# Nanobody mutations at the interface with a (2Fe-2S) ferredoxin domain

A leucine at the very end of the target chain is the most distinctive residue of this site, with five side chains of the starting nanobody gathered around it. The target is a (2Fe-2S) ferredoxin domain-containing protein from a Candidatus Woesearchaeota archaeon. All structures and binding effects described here are computed, and none has been tested by experiment.

Target sequence: MQQISTKPLKHILVCTNERPHGKECCSNVQGYEIFRELKDWVKANGLASSVWVTRTGCLGFCNNVGATVVIYPGQLWLREVKKDEIEKIKSLVLESVKQTL

Starting nanobody (VHH): QVQLQQSGGGLVQAGGSLRLSCAASGRSISTEVVGWFRQAPGKEREFVGGILVRIGLTTYADSVRGRFTISRDDAKATVYLQMNSLKPEDTAVYYCATRKLLNRRVEPSAYPIWGQGTQVTVSS

Predicted structure:
Amino acid sequence: MQQISTKPLKHILVCTNERPHGKECCSNVQGYEIFRELKDWVKANGLASSVWVTRTGCLGFCNNVGATVVIYPGQLWLREVKKDEIEKIKSLVLESVKQTL
Amino acid sequence: QVQLQQSGGGLVQAGGSLRLSCAASGRSISTEVVGWFRQAPGKEREFVGGILVRIGLTTYADSVRGRFTISRDDAKATVYLQMNSLKPEDTAVYYCATRKLLNRRVEPSAYPIWGQGTQVTVSS
Repeated sequence: MQQISTKPLKHILVCTNERPHGKECCSNVQGYEIFRELKDWVKANGLASSVWVTRTGCLGFCNNVGATVVIYPGQLWLREVKKDEIEKIKSLVLESVKQTL
Repeated sequence: QVQLQQSGGGLVQAGGSLRLSCAASGRSISTEVVGWFRQAPGKEREFVGGILVRIGLTTYADSVRGRFTISRDDAKATVYLQMNSLKPEDTAVYYCATRKLLNRRVEPSAYPIWGQGTQVTVSS
């Protein structure tokens, strides 16, 4: 195995976990839609080489209110994230990018 | 590769304004960070402000915040430093420099490509 030396400036992890009927999972609360919008946003703004967006399985906080999102570095764990809060996540990421200018 | 050509600068009275230009040649700077630095005689080079060119995101040193503005013209592959309300303390050689965003270090040594520098002199 070989070590990858390239690292992102920010890594956004979005839970898109799926579970059997009736169980709480991030796929039931728009986890994939949140992932897709953030992914498309970083591509559209030329950030994809520096800001990575990854869909994940369960991050341990699946619920019926909203998705779980984690942002590294800094280990910002967000639960109950709704689709209309995506712009707030974008703003948090841009503030972090600004600090590296 | 990318080369940075600076223009503008000169002598101005305190309270005056100047606009510095930093034009890229060889390729687009739209995916890069452009930093502005200045160096007064006998002092170390200090950060003035920076821009992530593609999206226009800017930051400024506290000493110039509210007085200096960084902007861009994508068609000309040029970044500008608008300096307003100039003070004698702003007298320095001003440099633009560029680096990739992924190179998250902010000190002058983190910038591989520099403009030639331009003198700004603010008389009282």

Numbering is sequential along each chain, and residues belong to the nanobody unless marked as the target's. Initially, V33 in CDR1, framework F47, and L52, L57 and T59 in CDR2 surround target L101. R54 and I55 meet target N45, while CDR3 reaches target P8, L9, S50, V97 and T100. Each design is made from, and compared with, the best so far, called the parent.

Design 1. Mutating L to Q at position 57 in CDR2 and L to M at position 101 in CDR3 gives a nanobody predicted to bind worse. In the parent, L57 rests against target V97, K98 and L101, and the nanobody's L101 against target L9, S50 and V97. The mutant cannot be placed reliably. Polar glutamine may suit this largely nonpolar patch poorly, but either mutation could be responsible.

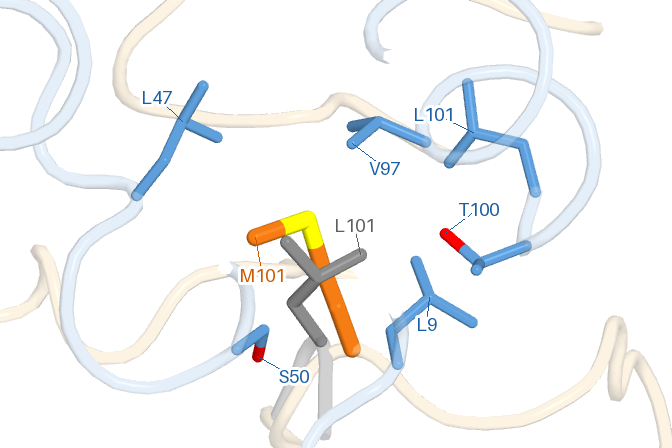
L to M at position 101 is shown near target L9, S50 and V97, with the old side chain gray, the new one orange and target residues blue. The close-ups each come from a single predicted structure, whose polar contacts are dashed; some don't hold up in repeat predictions, and the text doesn't count them.

Design 2. With I to K at position 55 and L to W at position 57, both in CDR2, predicted binding is far worse. The parent's I55 lies against target N45, and L57 against the target's last helix. No dependable complex emerges, perhaps because these sites cannot accommodate both a new charge and a bulky ring.

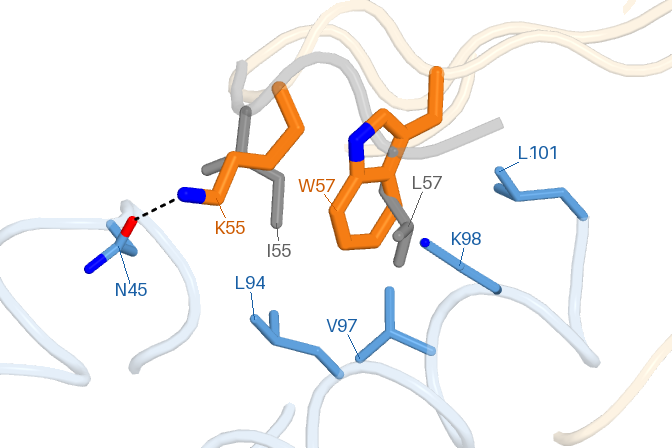
L to W at position 57 and I to K at position 55 appear with target N45, V97 and K98.

Design 3. The CDR2 mutations G to A at position 50 and L to I at position 57 leave predicted binding about the same. A50 contacts target L101, which glycine only grazed, and I57 keeps leucine's partners. I55 gains target L47 and the L102 backbone hydrogen-bonds to target S50, but T59 loses target K98 and V106 loses target T100. These shifts may cancel, and the parent is retained.

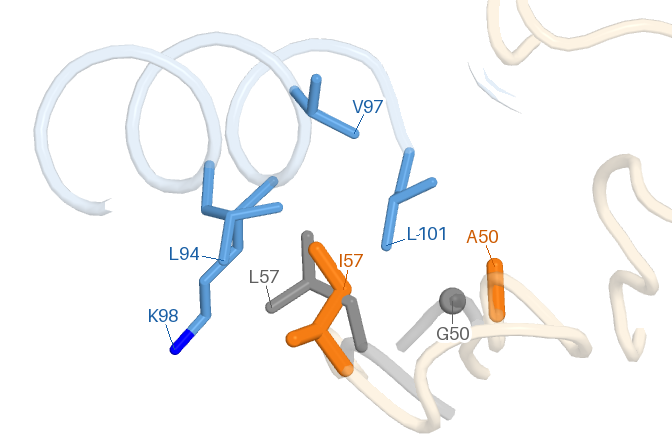
L to I at position 57 and G to A at position 50 appear beside target V97, K98 and L101.

Design 4. Combining L to F at position 101 with L to H at position 102, both in CDR3, yields a design predicted to bind better. F101 keeps target S50 and V97 and exchanges target L9 for L47. H102 gives up leucine's contact with target P8 and only brushes target S49 and S50, while R104 loses its hydrogen bond to the target P8 backbone. An aromatic ring spanning two hydrophobic residues plausibly explains the gain, although its effect is not isolated. Both mutations are carried forward.

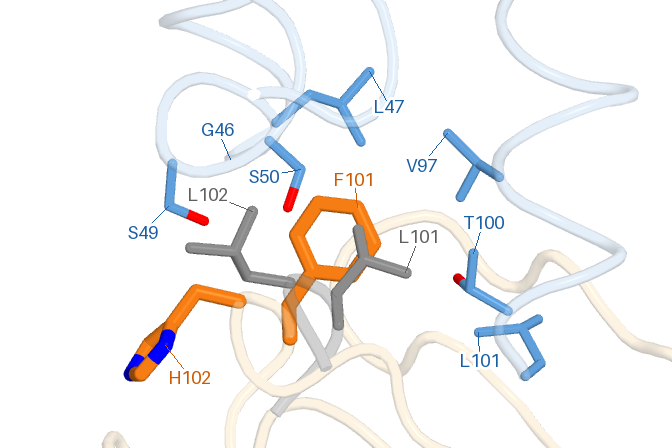
L to F at position 101 and L to H at position 102 appear with target L47, S49, S50 and V97.

Design 5. Binding is predicted to be far worse after G to D at position 50 and L to S at position 57. The model finds no convincing placement. Judging from the parent, aspartate would put a charge where G50 skims target L101, and serine would remove much of the nonpolar surface covering target V97, K98 and L101.

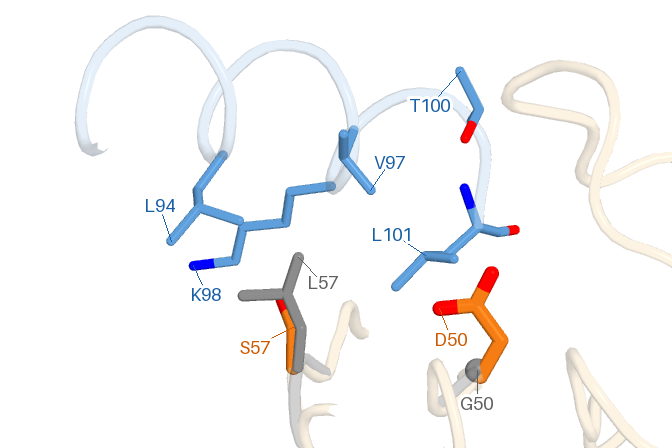
L to S at position 57 and G to D at position 50 are overlaid on the parent's pose near target V97, K98 and L101.

Design 6. This design carries R to M at position 54 in CDR2 and R to V at position 104 in CDR3, and is predicted to bind worse. M54 preserves the contacts with target N45 and G46. In the parent, R104 hydrogen-bonds to the target K7 backbone and lies along target L9 and T100, whereas the short valine makes no lasting contact. Position 104 therefore seems the likelier cause.

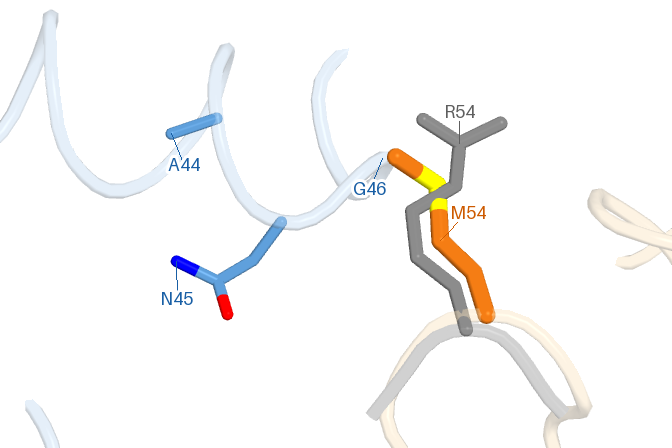
R to M at position 54 is shown beside target A44, N45 and G46.

Design 7. Pairing L to P at position 52 in CDR2 with F to M at position 101 makes predicted binding far worse. The parent's L52 touches target L101, and F101 touches target L47, S50 and V97, but the mutant's contacts are uncertain. Proline may distort CDR2, and flexible methionine may be a poor substitute for a flat ring.

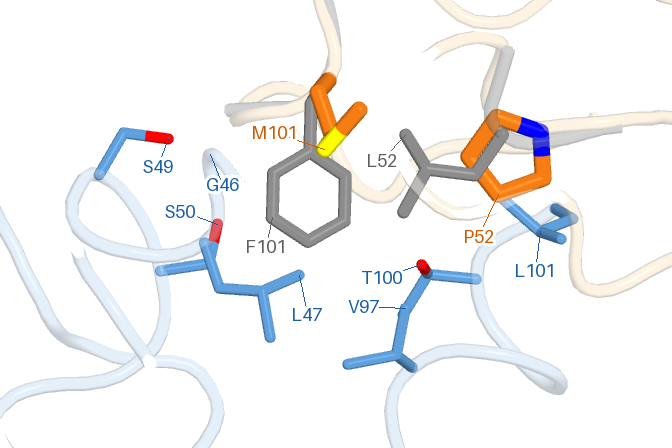
F to M at position 101 and L to P at position 52 are overlaid on the parent's pose near target L47, V97 and L101.

Design 8. A nanobody with V to S at position 33 in CDR1 and F to M at position 101 is predicted to bind far worse. It has no trustworthy bound structure. Serine puts a hydroxyl where valine met target L101, and methionine removes the ring between target L47 and V97, so two hydrophobic contacts probably suffer together.

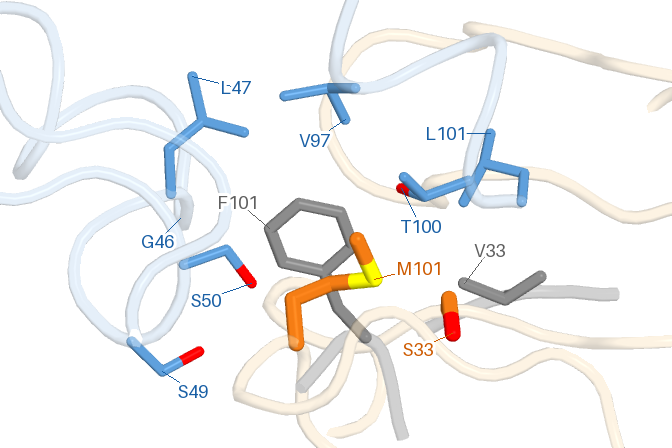
F to M at position 101 and V to S at position 33 appear with target L47, V97 and L101.

Design 9. With L to P at position 52 and I to L at position 55, the design is predicted to bind far worse. The original residues contact target L101 and N45, respectively, and their replacements cannot be positioned with confidence. Exchanging isoleucine for leucine is conservative, so suspicion falls on the backbone constraint of proline, shared with design 7.

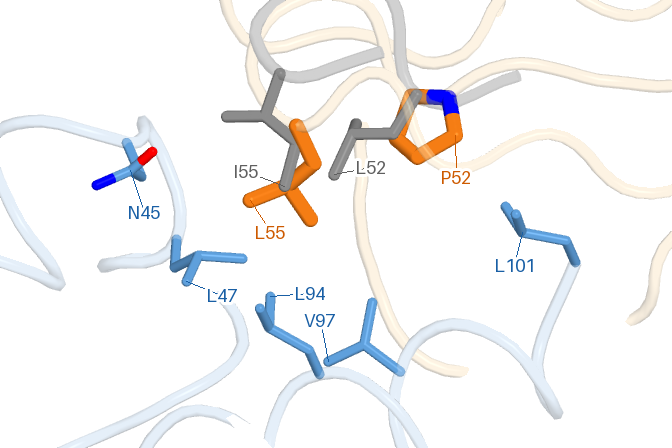
I to L at position 55 and L to P at position 52 appear near target N45, L47 and L101.

Design 10. The CDR3 mutations R to K at position 99 and V to I at position 106 improve predicted binding. Lysine keeps arginine's hydrogen bond to the target T100 backbone, and isoleucine, like valine, rests on that threonine. Meanwhile L57 gains target L94 and loses target L101. The fit may be subtly closer, but the contacts do not clearly explain the gain. This design becomes the parent.

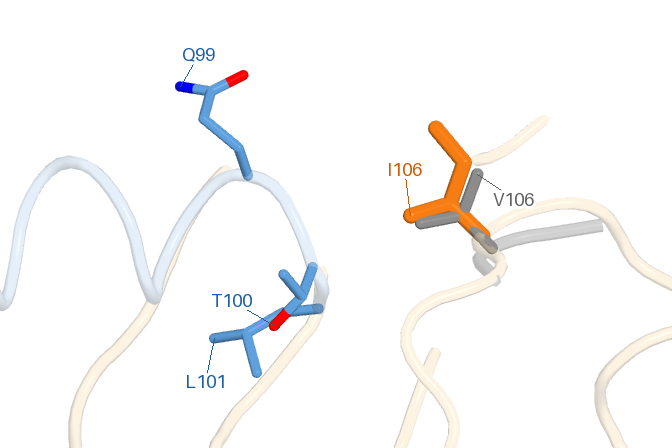
V to I at position 106 is shown with target Q99, T100 and L101.

Design 11. Changing T to I at position 59 in CDR2 and F to H at position 101 produces a design predicted to bind worse. I59 adds target Q99 to threonine's contacts with target K98 and L101. H101 keeps target L47 and hydrogen-bonds to target S50 but loses target V97, while R104 gains a hydrogen bond to the target S49 backbone. The polar gains apparently fail to repay the lost hydrophobic packing.

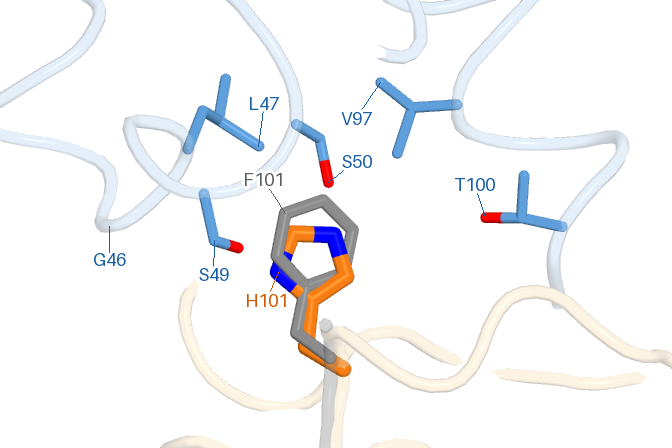
F to H at position 101 is shown with target L47, S50 and V97.

Design 12. Predicted binding is far worse with T to W at position 59 and R to M at position 104, and no reliable complex results. Tryptophan may be too large for threonine's place beside target K98 and L101, and the methionine side chain cannot donate arginine's hydrogen bond to the target K7 backbone.

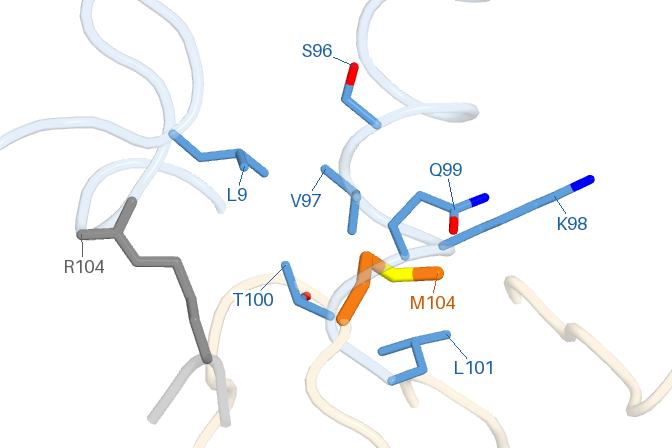
R to M at position 104 is overlaid on the parent's pose near target L9 and T100.

Design 13. This design combines T to V at position 59 with F to H at position 101 and is predicted to bind far worse. V59 keeps target L101 but loses target K98. H101 hydrogen-bonds to target S50 without packing against target L47 or V97, and L57 trades target L94 for L101. Only position 59 differs from design 11, so alongside H101 valine fares worse than isoleucine, possibly because it reaches less of the helix.

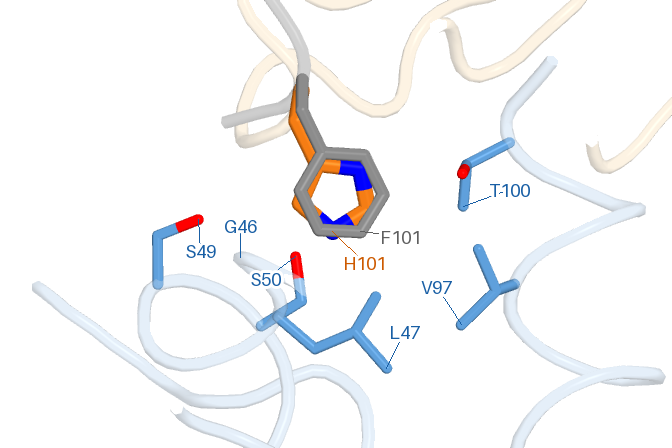
F to H at position 101 appears among target L47, S49, S50 and V97.

Design 14. After T to D at position 31 in CDR1 and L to F at position 52, the nanobody is predicted to bind better. Neither residue at position 31 holds a stable contact, while F52 meets target L47 in place of leucine's partner, target L101. L57 regains target L101, R104 adds hydrogen bonds to target S50 and the target S49 backbone, and R54 loses one to the target A44 backbone. A second ring against target L47 is the more direct explanation, though the charge of D31 could contribute. Both mutations pass into the parent.

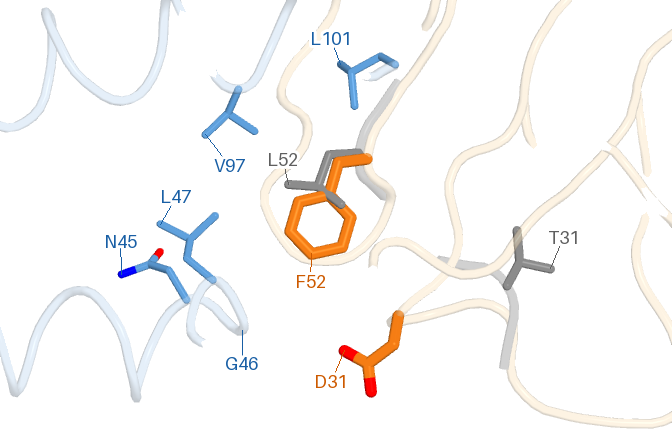
L to F at position 52 and T to D at position 31 appear with target N45, L47 and L101.

Design 15. Mutating F to L at position 52 and K to Y at position 99 leaves a design predicted to bind far worse. L52 returns from target L47 to target L101, and R104 loses its hydrogen bond to target S50. Y99 still hydrogen-bonds to the target T100 backbone. The result supports a role for F52, but tyrosine's bulk or lack of charge may also matter.

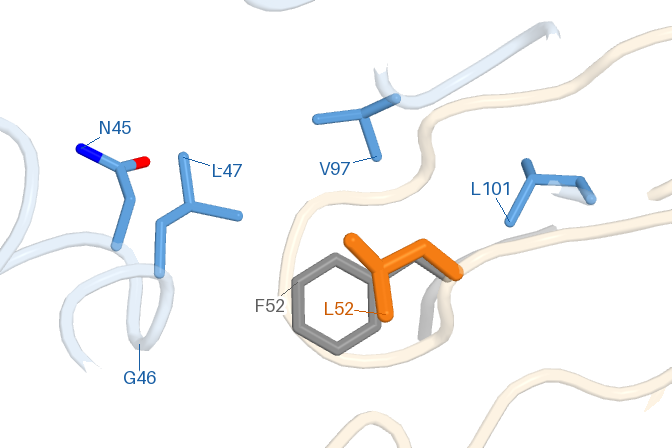
F to L at position 52 is shown near target L47, V97 and L101.

Design 16. With V to T at position 33 and F to R at position 101, binding is predicted to be far worse. T33 still touches target L101. R101 keeps target L47 and hydrogen-bonds to target S49, S50 and the G46 backbone, but loses target V97. R104 forfeits its bonds to both serines, and L57 loses target L101. The new arginine appears to take over existing polar partners while sacrificing hydrophobic contact.

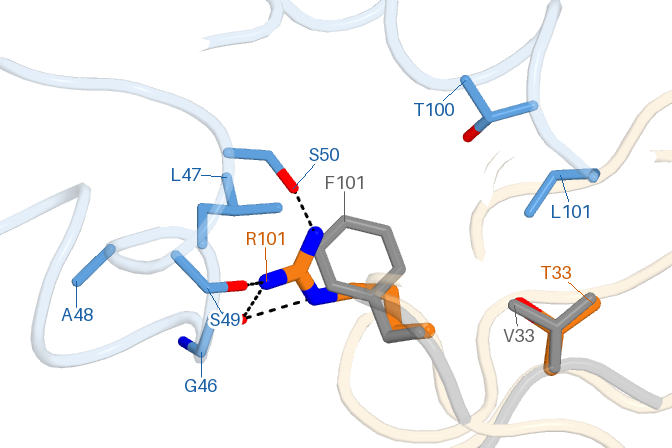
F to R at position 101 and V to T at position 33 appear with target G46, L47, S49, S50 and L101.

Design 17. A design with T to R at position 59 and Y to I at position 111 in CDR3 is predicted to bind far worse, and its placement is unresolved. In the parent, T59 sits against target L101, which Y111 only skims. Arginine may crowd that leucine, or the tyrosine may be needed to support the shape of CDR3.

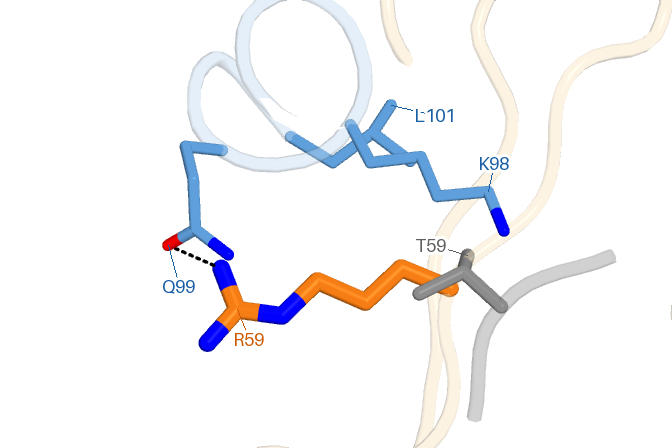
T to R at position 59 is shown beside target K98, Q99 and L101.

Design 18. Introducing I to F at position 51 in CDR2 and R to M at position 104 makes predicted binding far worse. Position 51 remains marginal to target L101, though F52 gains contact with it. M104 retains target L9 and T100 but loses the hydrogen bonds to target S50 and the target K7 and S49 backbones. Those bonds probably matter, although F51 could also disturb the nanobody's own packing.

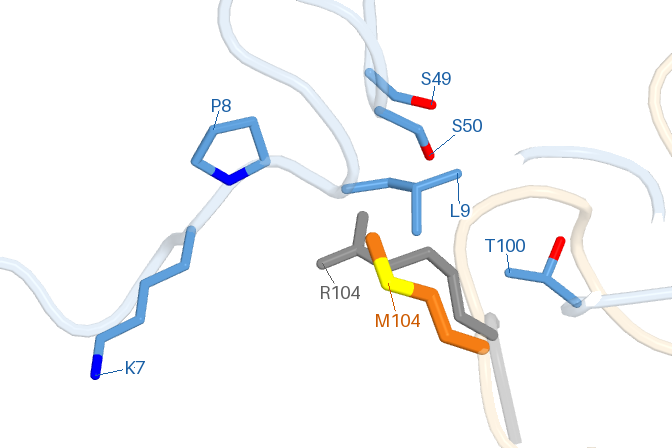
R to M at position 104 is shown with target K7, L9, S49, S50 and T100.

Design 14 is the best overall. It has a confidently modeled interface and is predicted to bind far better than the starting nanobody, from which it differs by D31, F52, K99, F101, H102 and I106.

Final sequence: QVQLQQSGGGLVQAGGSLRLSCAASGRSISDEVVGWFRQAPGKEREFVGGIFVRIGLTTYADSVRGRFTISRDDAKATVYLQMNSLKPEDTAVYYCATKKFHNRRIEPSAYPIWGQGTQVTVSS

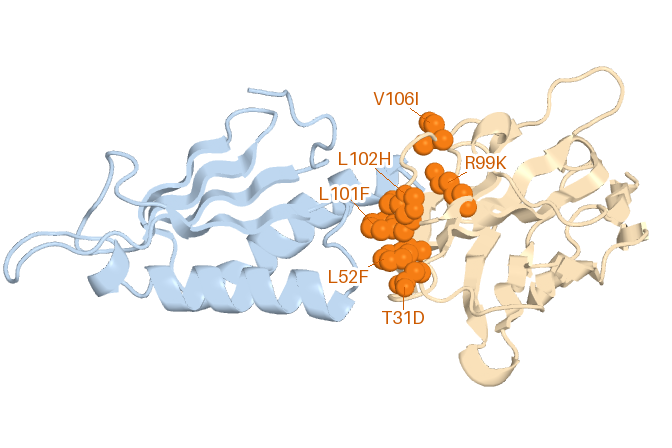
The final complex is shown with the target pale blue, the nanobody pale orange and side chains that differ from the start as orange spheres.

Against this target, the predictions favor a hydrophobic center with hydrogen bonds at its edge, although paired mutations leave most individual contributions inferred. Phenylalanines suit positions 52 and 101, where both meet target L47 and the latter also reaches target V97. V33, F47, L57 and T59 enclose target L101, with a branched aliphatic side chain preferred at 57 and a compact one at 59. R54 and I55 cover target N45. Arginine at 104 supplies both reach and hydrogen bonds to target K7, S49 and S50, while lysine at 99 and isoleucine at 106 hold target T100.

The predictions disfavor designs with proline at 52, polar or very bulky residues at 57, tryptophan or arginine at 59, tyrosine at 99, or nonpolar residues at 104. Designs with methionine, histidine or arginine at 101 also fare worse, even when they add hydrogen bonds, which suggests preserving the hydrophobic packing there before seeking new polar contacts.